A minibinder on the helical face of ribosomal protein uL6

The binder covered a largely helical surface of the large ribosomal subunit protein uL6 from Beijerinckia indica subsp. indica, where a nonpolar patch lay among lysine, arginine and glutamine side chains. All structures and effects on binding described here were inferred by computation, and none was observed experimentally.

Target sequence: MSRIGKKPVVIPAGVTAKVEGQAISVKGGKGELHFTAPDYVSVALEGTQIAVSPRSEDKKARAAWGMTRSIVNNLVIGVSQGFERKLEITGVGYKAAVQGKNLQLSLGYSHDISFPIPDGIAIAAPKPTEVSITGIDKQRVGQIAAEIRALRPPEPYKGKGVKYAGEFIFRKEGKKK

Starting binder, 77 residues: DDEEEEDEEFQDLILSMMIFLELFPEMFPNKEKIRALLEKYEDTSKEEFLEDMEEDPEARRQFEKIREYFEEFLRGQ

Structure prediction before any mutation:
Amino acid sequence: MSRIGKKPVVIPAGVTAKVEGQAISVKGGKGELHFTAPDYVSVALEGTQIAVSPRSEDKKARAAWGMTRSIVNNLVIGVSQGFERKLEITGVGYKAAVQGKNLQLSLGYSHDISFPIPDGIAIAAPKPTEVSITGIDKQRVGQIAAEIRALRPPEPYKGKGVKYAGEFIFRKEGKKK
Amino acid sequence: DDEEEEDEEFQDLILSMMIFLELFPEMFPNKEKIRALLEKYEDTSKEEFLEDMEEDPEARRQFEKIREYFEEFLRGQ
């Protein structure tokens, strides 16, 4: 019997959770999320907590157990607080601006880029060199941030490109030396 | 002891990314190629994987991409 009490996901006030078989629904002030746990684990609603247990002792079940607990935790955080990922743009003439339902980017190519903003995701450009991606689904927020960064990843010499806020970029010595 | 622990941690990472791919298949248009890449290394040593990645830049780029998505998924855990 697994020890559920050591790693349960606590449901805070203002969040409602429902577990039916492997299906998990979580509703909070910012919205509602759904997730179906993989067959490697079992899930149960126990009072104000969601418990996740592996169904067997093999490696795949243990990996799924840790991941499922993390996902369930992120559902709770997402519907109550939300998630944000910030990007920073470096380079002369590089800039971002939101126009309608698109993020417009000038990243030094011969053409500008129009990145469609997906449903459930909010993108803001508080400054031309800053992009903020927000949403309740952490996986989608992270994926969108990675897709935008991939449009022009930071280069090692001058650090030009799009990086995660706080990302360390190993930079080679400048060419002016 | 340290070598076996590193190989187990590597194999656990590969398994976790395979599960991640199963849970979010729409993130990866070429998911079958990525699944085959991960399956190739589910039972290998970390050293063998690293040697292969040095000799196959395309495989390395694919692994780095799924790993980046996976690490962003895990950020703050």
């Amino acid at each position: 019997m697994s020890r559920i009490g050591k790693k349960p996901v606590v449901i805070p006030a203002g969040v409602t959770a429902k577990v039916e078989g492997q299906a998990i629904s979580v509703k909070g002030g910012k919205g509602e999320l759904h997730f179906t746990a993989p067959d490697y684990v079992s899930v149960a609603l126990e009072g104000t907590q969601i418990a996740v247990s592996p169904r067997s002792e093999d490696k795949k079940a243990r990996a799924a157990w840790g991941m499922t607990r993390s996902i369930v935790n992120n559902l709770v955080i997402g519907v109550s607080q939300g998630f944000e990922r910030k990007l920073e743009i470096t380079g002369v003439g590089y800039k971002a601006a939101v126009q309608g339902k698109n993020l417009q980017l000038s990243l030094g190519y011969s053409h500008d880029i129009s990145f469609p903003i997906p449903d459930g995701i909010a993108i803001a450009a508080p400054k031309p060199t800053e992009v903020s991606i927000t949403g309740i689904d952490k996986q989608r927020v992270g994926q969108i941030a990675a897709e935008i960064r991939a449009l022009r990843p930071p280069e090692p010499y001058k650090g030009k490109g799009v990086k995660y806020a706080g990302e360390f970029i190993f930079r080679k010595e400048g060419k002016k030396k | 002891d340290d070598e076996e622990e590193e190989d187990e941690e590597f194999q656990d990472l590969i398994l976790s990314m395979m599960i991640f791919l199963e849970l979010f298949p729409e993130m990866f248009p070429n998911k079958e190629k990525i699944r085959a890449l991960l399956e190739k290394y589910e039972d290998t040593s970390k050293e063998e994987f690293l040697e292969d990645m040095e000799e196959d830049p395309e495989a390395r780029r694919q692994f780095e991409k799924i790993r980046e998505y996976f690490e962003e998924f895990l950020r703050g855990q």

The binder's first helix lay along the target from Lys59 to Met67, while its fourth helix reached across Met67 and Ile71 toward Gln139, Arg149 and Tyr164. Each variant was made from the working design, the best found up to that point, and compared with it. Substitutions always refer to the binder.

The pair F73K and R75E was predicted to be strongly deleterious, and the variant had no reliable bound model. Phe73, in the fourth helix, had rested on the target's Met67, Ile71 and Gln139, a mostly nonpolar setting that probably suited lysine poorly. Glutamate in the following loop would have removed a like charge beside the target's Arg85, but its own effect could not be separated.

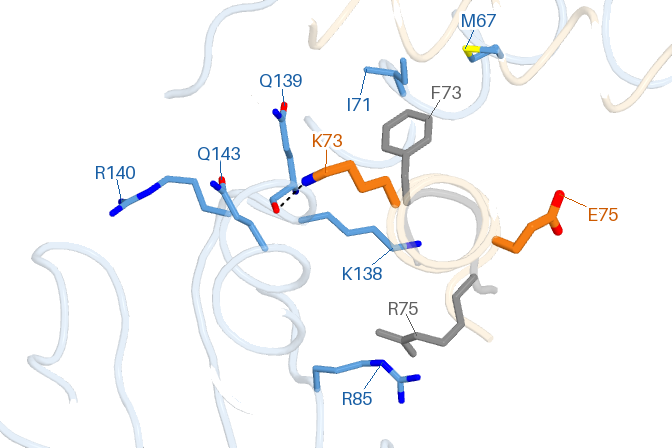
F73K and R75E near the target's Met67, Ile71, Arg85 and Gln139, with old side chains in gray, new ones in orange and target residues in blue. In every panel, a dashed line is a polar contact in that particular model; some don't hold up in repeat predictions, and the text doesn't count them.

L15Q with E22W scored below the working design. In the first helix, Leu15 had lain against the target's Lys59 and Lys60, whose long carbon stems can accommodate a nonpolar partner. Glutamine kept only Lys60. Trp22 reached the target's Pro38 and Tyr40, which glutamate had largely missed, but the binder's Ile19 and Glu72 lost some packing.

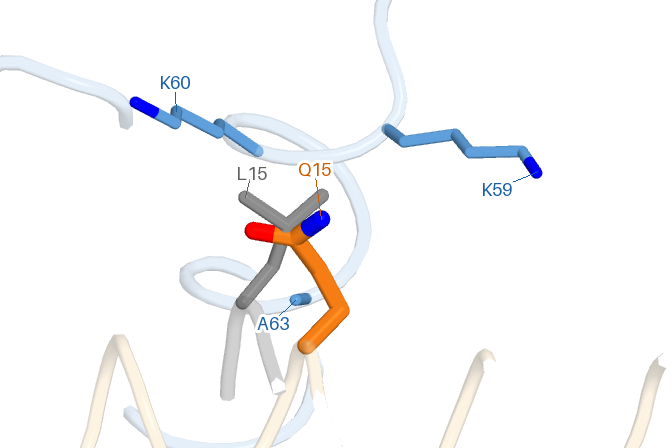
L15Q beside the target's Lys59, Lys60 and Ala63.

Combining L23F and R75Q was also predicted to be deleterious. Phenylalanine retained the first-helix leucine's contacts with the target's Phe35, Pro38 and Met67 and added Thr68 and Ile71, although the binder's Ile19 left the target's Ala63. Gln75 shed both the repulsion and the packing at the target's Arg85. The contacts did not clearly explain the decline.

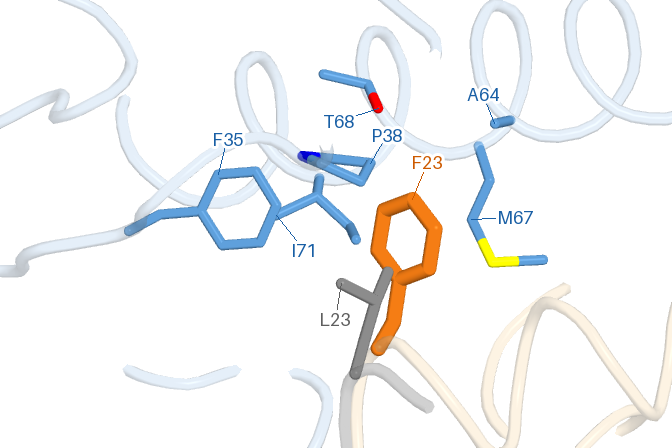
L23F among the target's Phe35, Pro38, Met67, Thr68 and Ile71.

A variant carrying I19K and E72L scored far below the working design and could not be placed confidently on the target. Ile19 had fitted against the target's Lys60, Ala63, Ala64 and Met67, so lysine probably brought a charge into nonpolar surroundings and near another lysine. Leucine in the fourth helix also gave up Glu72's salt bridge to the target's Arg85.

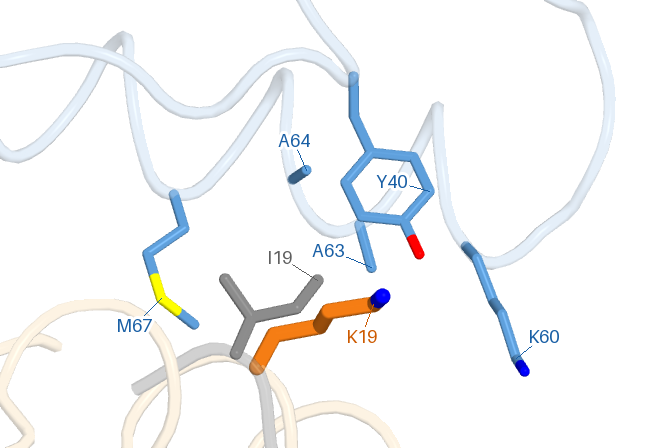
I19K near the target's Tyr40, Lys60, Ala63, Ala64 and Met67.

S16H alone was predicted to be beneficial and entered the working design. Serine in the first helix had only grazed the target's Ala63 and Met67, whereas histidine lay against both, apparently filling space that the shorter side chain had left open. The binder's Ile19 meanwhile exchanged the target's Ala63 for Tyr40.

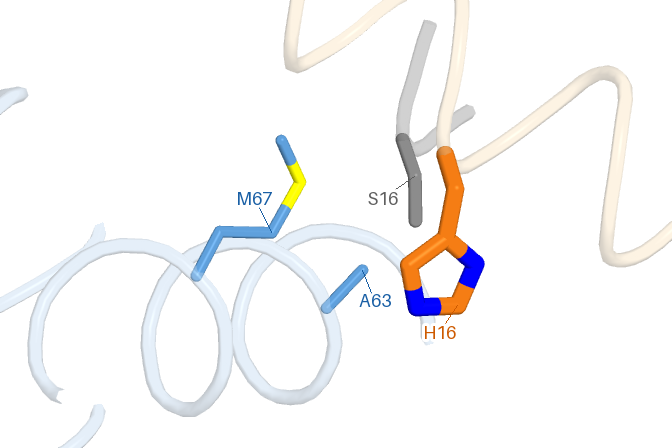
S16H beside the target's Ala63 and Met67.

With L15F and Y69D, the design scored far lower. Phe15 added the target's Ala63 to its contacts, but aspartate in the fourth helix lost Tyr69's packing on the target's Ala146. The binder's neighbouring Glu68 also lost its salt bridge to the target's Arg149 and its hydrogen bond to Tyr164, and the binder's Ile19 left the target's Tyr40. The tyrosine may have helped hold this end of the interface in place.

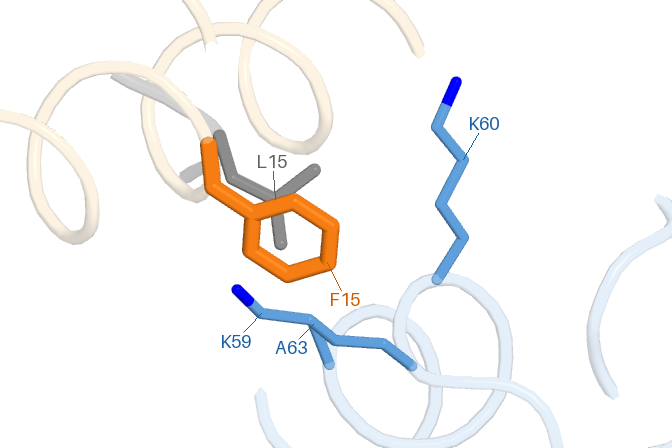
L15F beside the target's Lys59, Lys60 and Ala63.

F24N together with E72L scored above the working design, and both were kept. In the loop after the first helix, Asn24 traded phenylalanine's contact with the target's Ile71 for a hydrogen bond to Gln139, an amide meeting an amide. Leu72 settled on the target's Gly142 and Tyr164 and replaced the salt bridge to Arg85 with a backbone hydrogen bond. Either substitution could have supplied the gain, but leucine's acceptance here pointed to I19K as the likelier cause of the earlier loss.

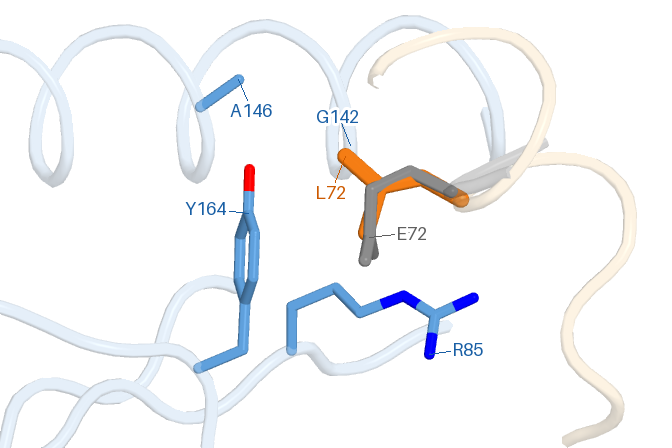
E72L among the target's Arg85, Gly142, Ala146 and Tyr164.

The predicted effect of L23N with L72S was strongly deleterious, leaving no dependable bound arrangement. Leu23 had covered the target's Phe35, Pro38, Met67 and Ile71, and Leu72 had covered Gly142 and Tyr164. Small polar replacements presumably removed nonpolar packing from two separate parts of the site at once.

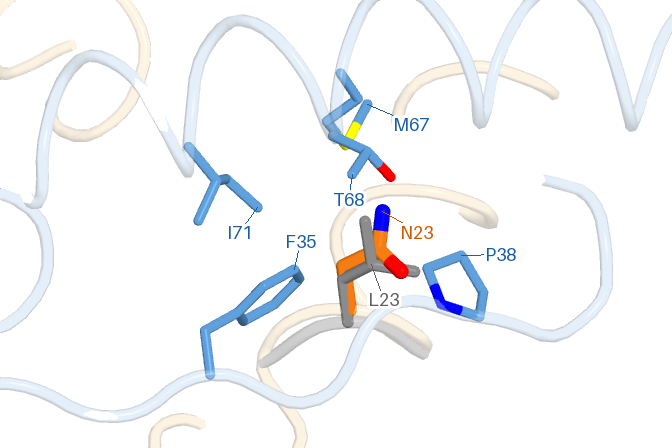
L23N, laid onto the earlier design's pose, near the target's Phe35, Pro38, Met67 and Ile71.

F73L and L74I together scored far below the working design. Leu73 kept the backbone hydrogen bond to the target's Lys138 but no longer reached Met67, Ser70 or Ile71. Ile74 touched the target's Met67, where leucine had made no steady contact, while the binder's Phe20, Leu23 and Phe70 all lost packing. An aliphatic pair seemed a poor replacement for the aromatic ring.

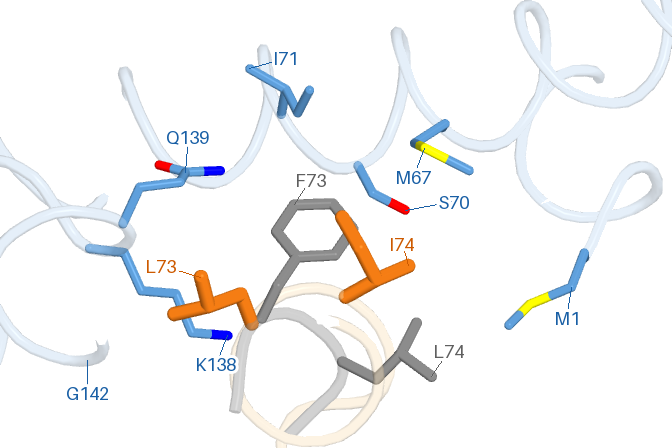
F73L and L74I near the target's Met67, Ser70, Ile71, Lys138 and Gln139.

L15K combined with E68Q was predicted to be highly deleterious, and its position on the target became uncertain. Lysine put a positive charge where leucine had met the target's Lys59 and Lys60, and glutamine removed the negative charge that had paired with the target's Arg149. Both changes plausibly worsened the match to a basic surface.

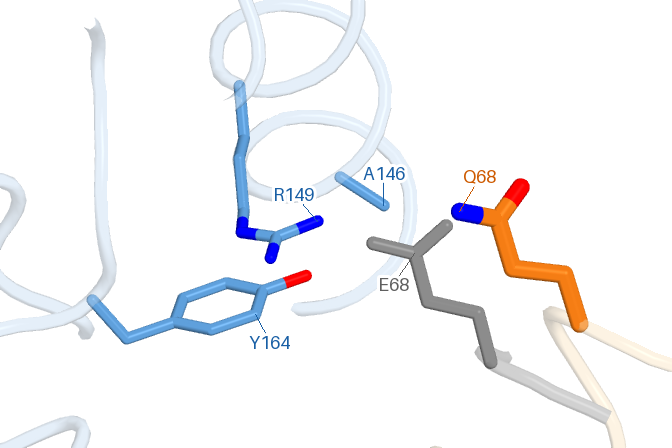
E68Q near the target's Ala146, Arg149 and Tyr164.

The variant with L72Y and Q77K scored below the working design. Tyrosine lay against the target's Arg85, Lys138 and Gly142 but lost Tyr164, perhaps because the ring could not occupy leucine's place. At the binder's C terminus, lysine only brushed the target's Phe83, against which glutamine had rested. The binder's Asn24 and Phe73 also lost packing on the target's Gln139, though its Glu22 gained a hydrogen bond to the target's Tyr40.

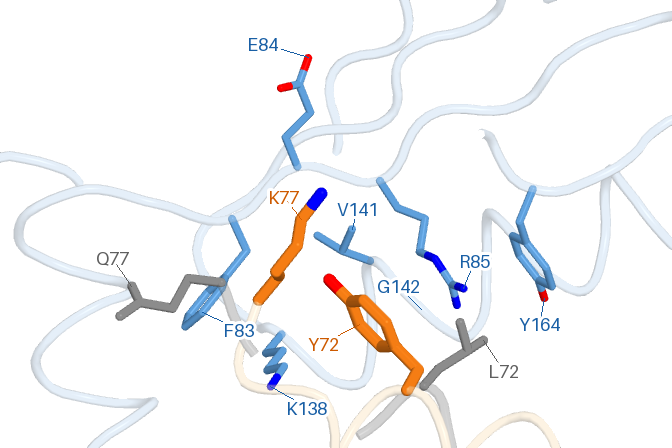
L72Y and Q77K near the target's Phe83, Arg85, Lys138, Gly142 and Tyr164.

On its own, F20V was predicted to be strongly deleterious and yielded no trustworthy complex. From the first helix, Phe20 had spanned the target's Met67 and Gln139, linking two helices of the site. Valine was probably too short to do the same.

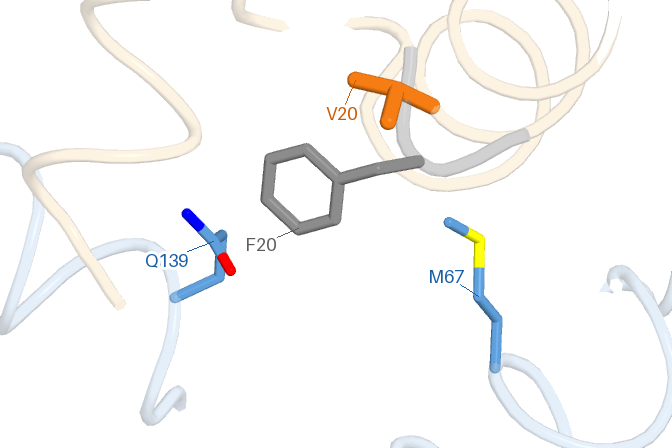
F20V near the target's Met67 and Gln139.

The single substitution F73W scored far below the working design. Tryptophan preserved phenylalanine's contacts with the target's Met67, Ser70, Ile71 and Gln139, kept the backbone hydrogen bond to Lys138 and added packing there. These contacts did not account for the loss, although a close requirement for phenylalanine's shape would fit the lysine and leucine variants too.

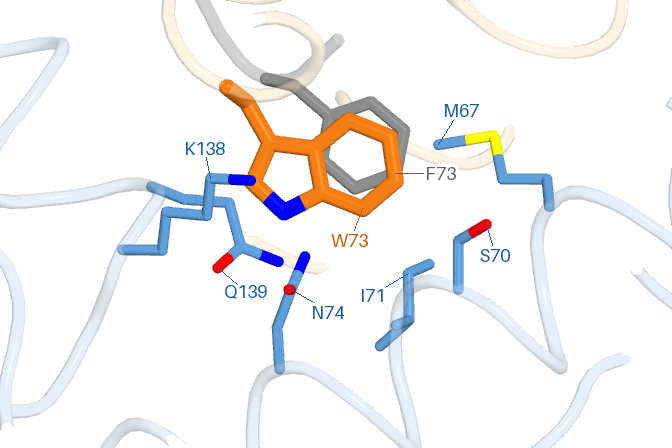
F73W among the target's Met67, Ser70, Ile71, Lys138 and Gln139.

M27L with R75E was predicted to be beneficial, and the pair joined the working design. In the loop after the first helix, Leu27 lay against the target's Gln139 and Gln143, with packing replacing a backbone hydrogen bond to the latter. Glu75 turned the repulsion at the target's Arg85 into a salt bridge and kept the backbone hydrogen bond to Lys138. The charge reversal was a plausible contributor, though not isolated, and its acceptance suggested that F73K had caused the first variant's decline.

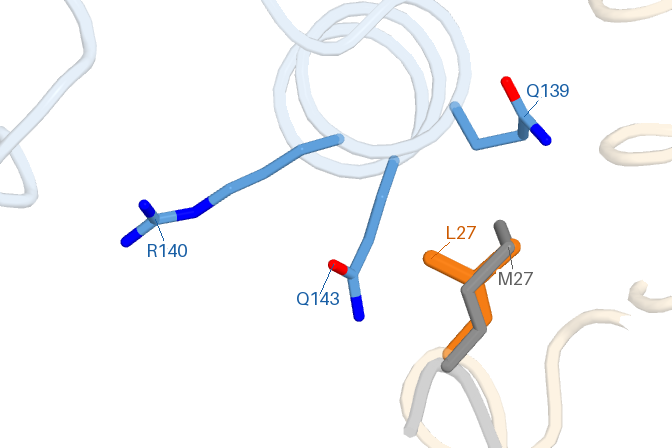
M27L beside the target's Gln139, Arg140 and Gln143.

The predicted effect of E26Q and L50E was neutral, and neither was retained. Position 26, in a loop, and position 50, in the third helix, had no steady contact with the target before or after, which probably explained the indifference to their charge.

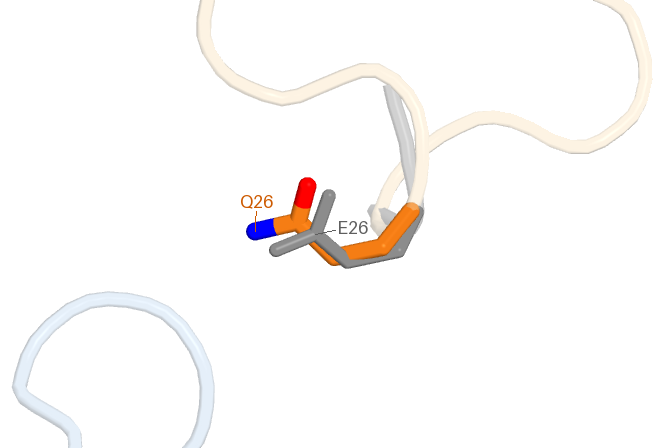
E26Q, with no target residue close enough to be drawn.

I19F paired with Q77E scored far lower than the working design. Phe19 gained the target's Lys60 and Ala63 but lost Met67, while Glu77 formed a hydrogen bond to the target's Ser70 where glutamine had been only loosely engaged. The ring may have been too bulky to sit against the methionine, although the terminal substitution could also have contributed.

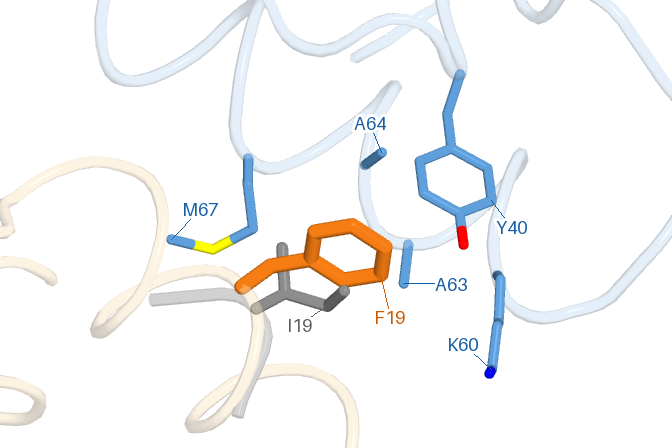
I19F among the target's Tyr40, Lys60, Ala63, Ala64 and Met67.

I19V with E26Q was predicted to be neutral and was not carried forward. Valine, branched like isoleucine, stayed on the target's Ala64 and Met67 and exchanged Tyr40 for Lys60 and Ala63. Gln26 only skimmed the target's Gln143. A compact aliphatic side chain at position 19 thus appeared sufficient.

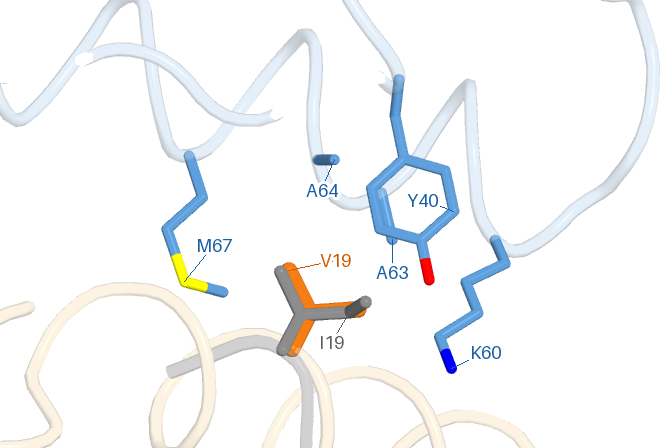
I19V among the target's Tyr40, Lys60, Ala63, Ala64 and Met67.

The best design overall carried S16H, F24N, M27L, E72L and R75E. It scored far above the starting binder, and its interface was modelled with confidence.

Final binder: DDEEEEDEEFQDLILHMMIFLELNPELFPNKEKIRALLEKYEDTSKEEFLEDMEEDPEARRQFEKIREYFELFLEGQ

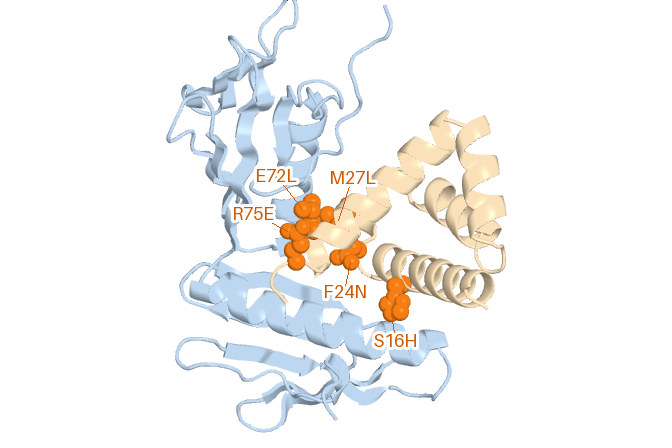
The final complex, with the target in pale blue, the binder in pale orange and side chains that differ from the start as orange spheres.

Taken together, the predictions favored a closely fitted, largely nonpolar cover for the target's Met67, made from the binder's His16, Ile19 or Val19, Phe20, Leu23, Phe70 and Phe73. Single substitutions gave the firmest evidence, supporting histidine over serine at 16, phenylalanine over valine at 20 and phenylalanine over tryptophan at 73. Around this centre, paired substitutions pointed to Leu15 against the target's lysine stems, Asn24 and Leu27 at its Gln139 and Gln143, Tyr69 at its Ala146, and Leu72 at its Gly142 and Tyr164. The binder's acidic Glu68 and Glu75 suited the target's Arg149 and Arg85. The predictions disfavored variants with lysine at binder positions 15, 19 or 73, small polar residues at 23, 69 or 72, or aromatic rings at 15, 19, 23 or 72, even where the larger side chain touched more of the target.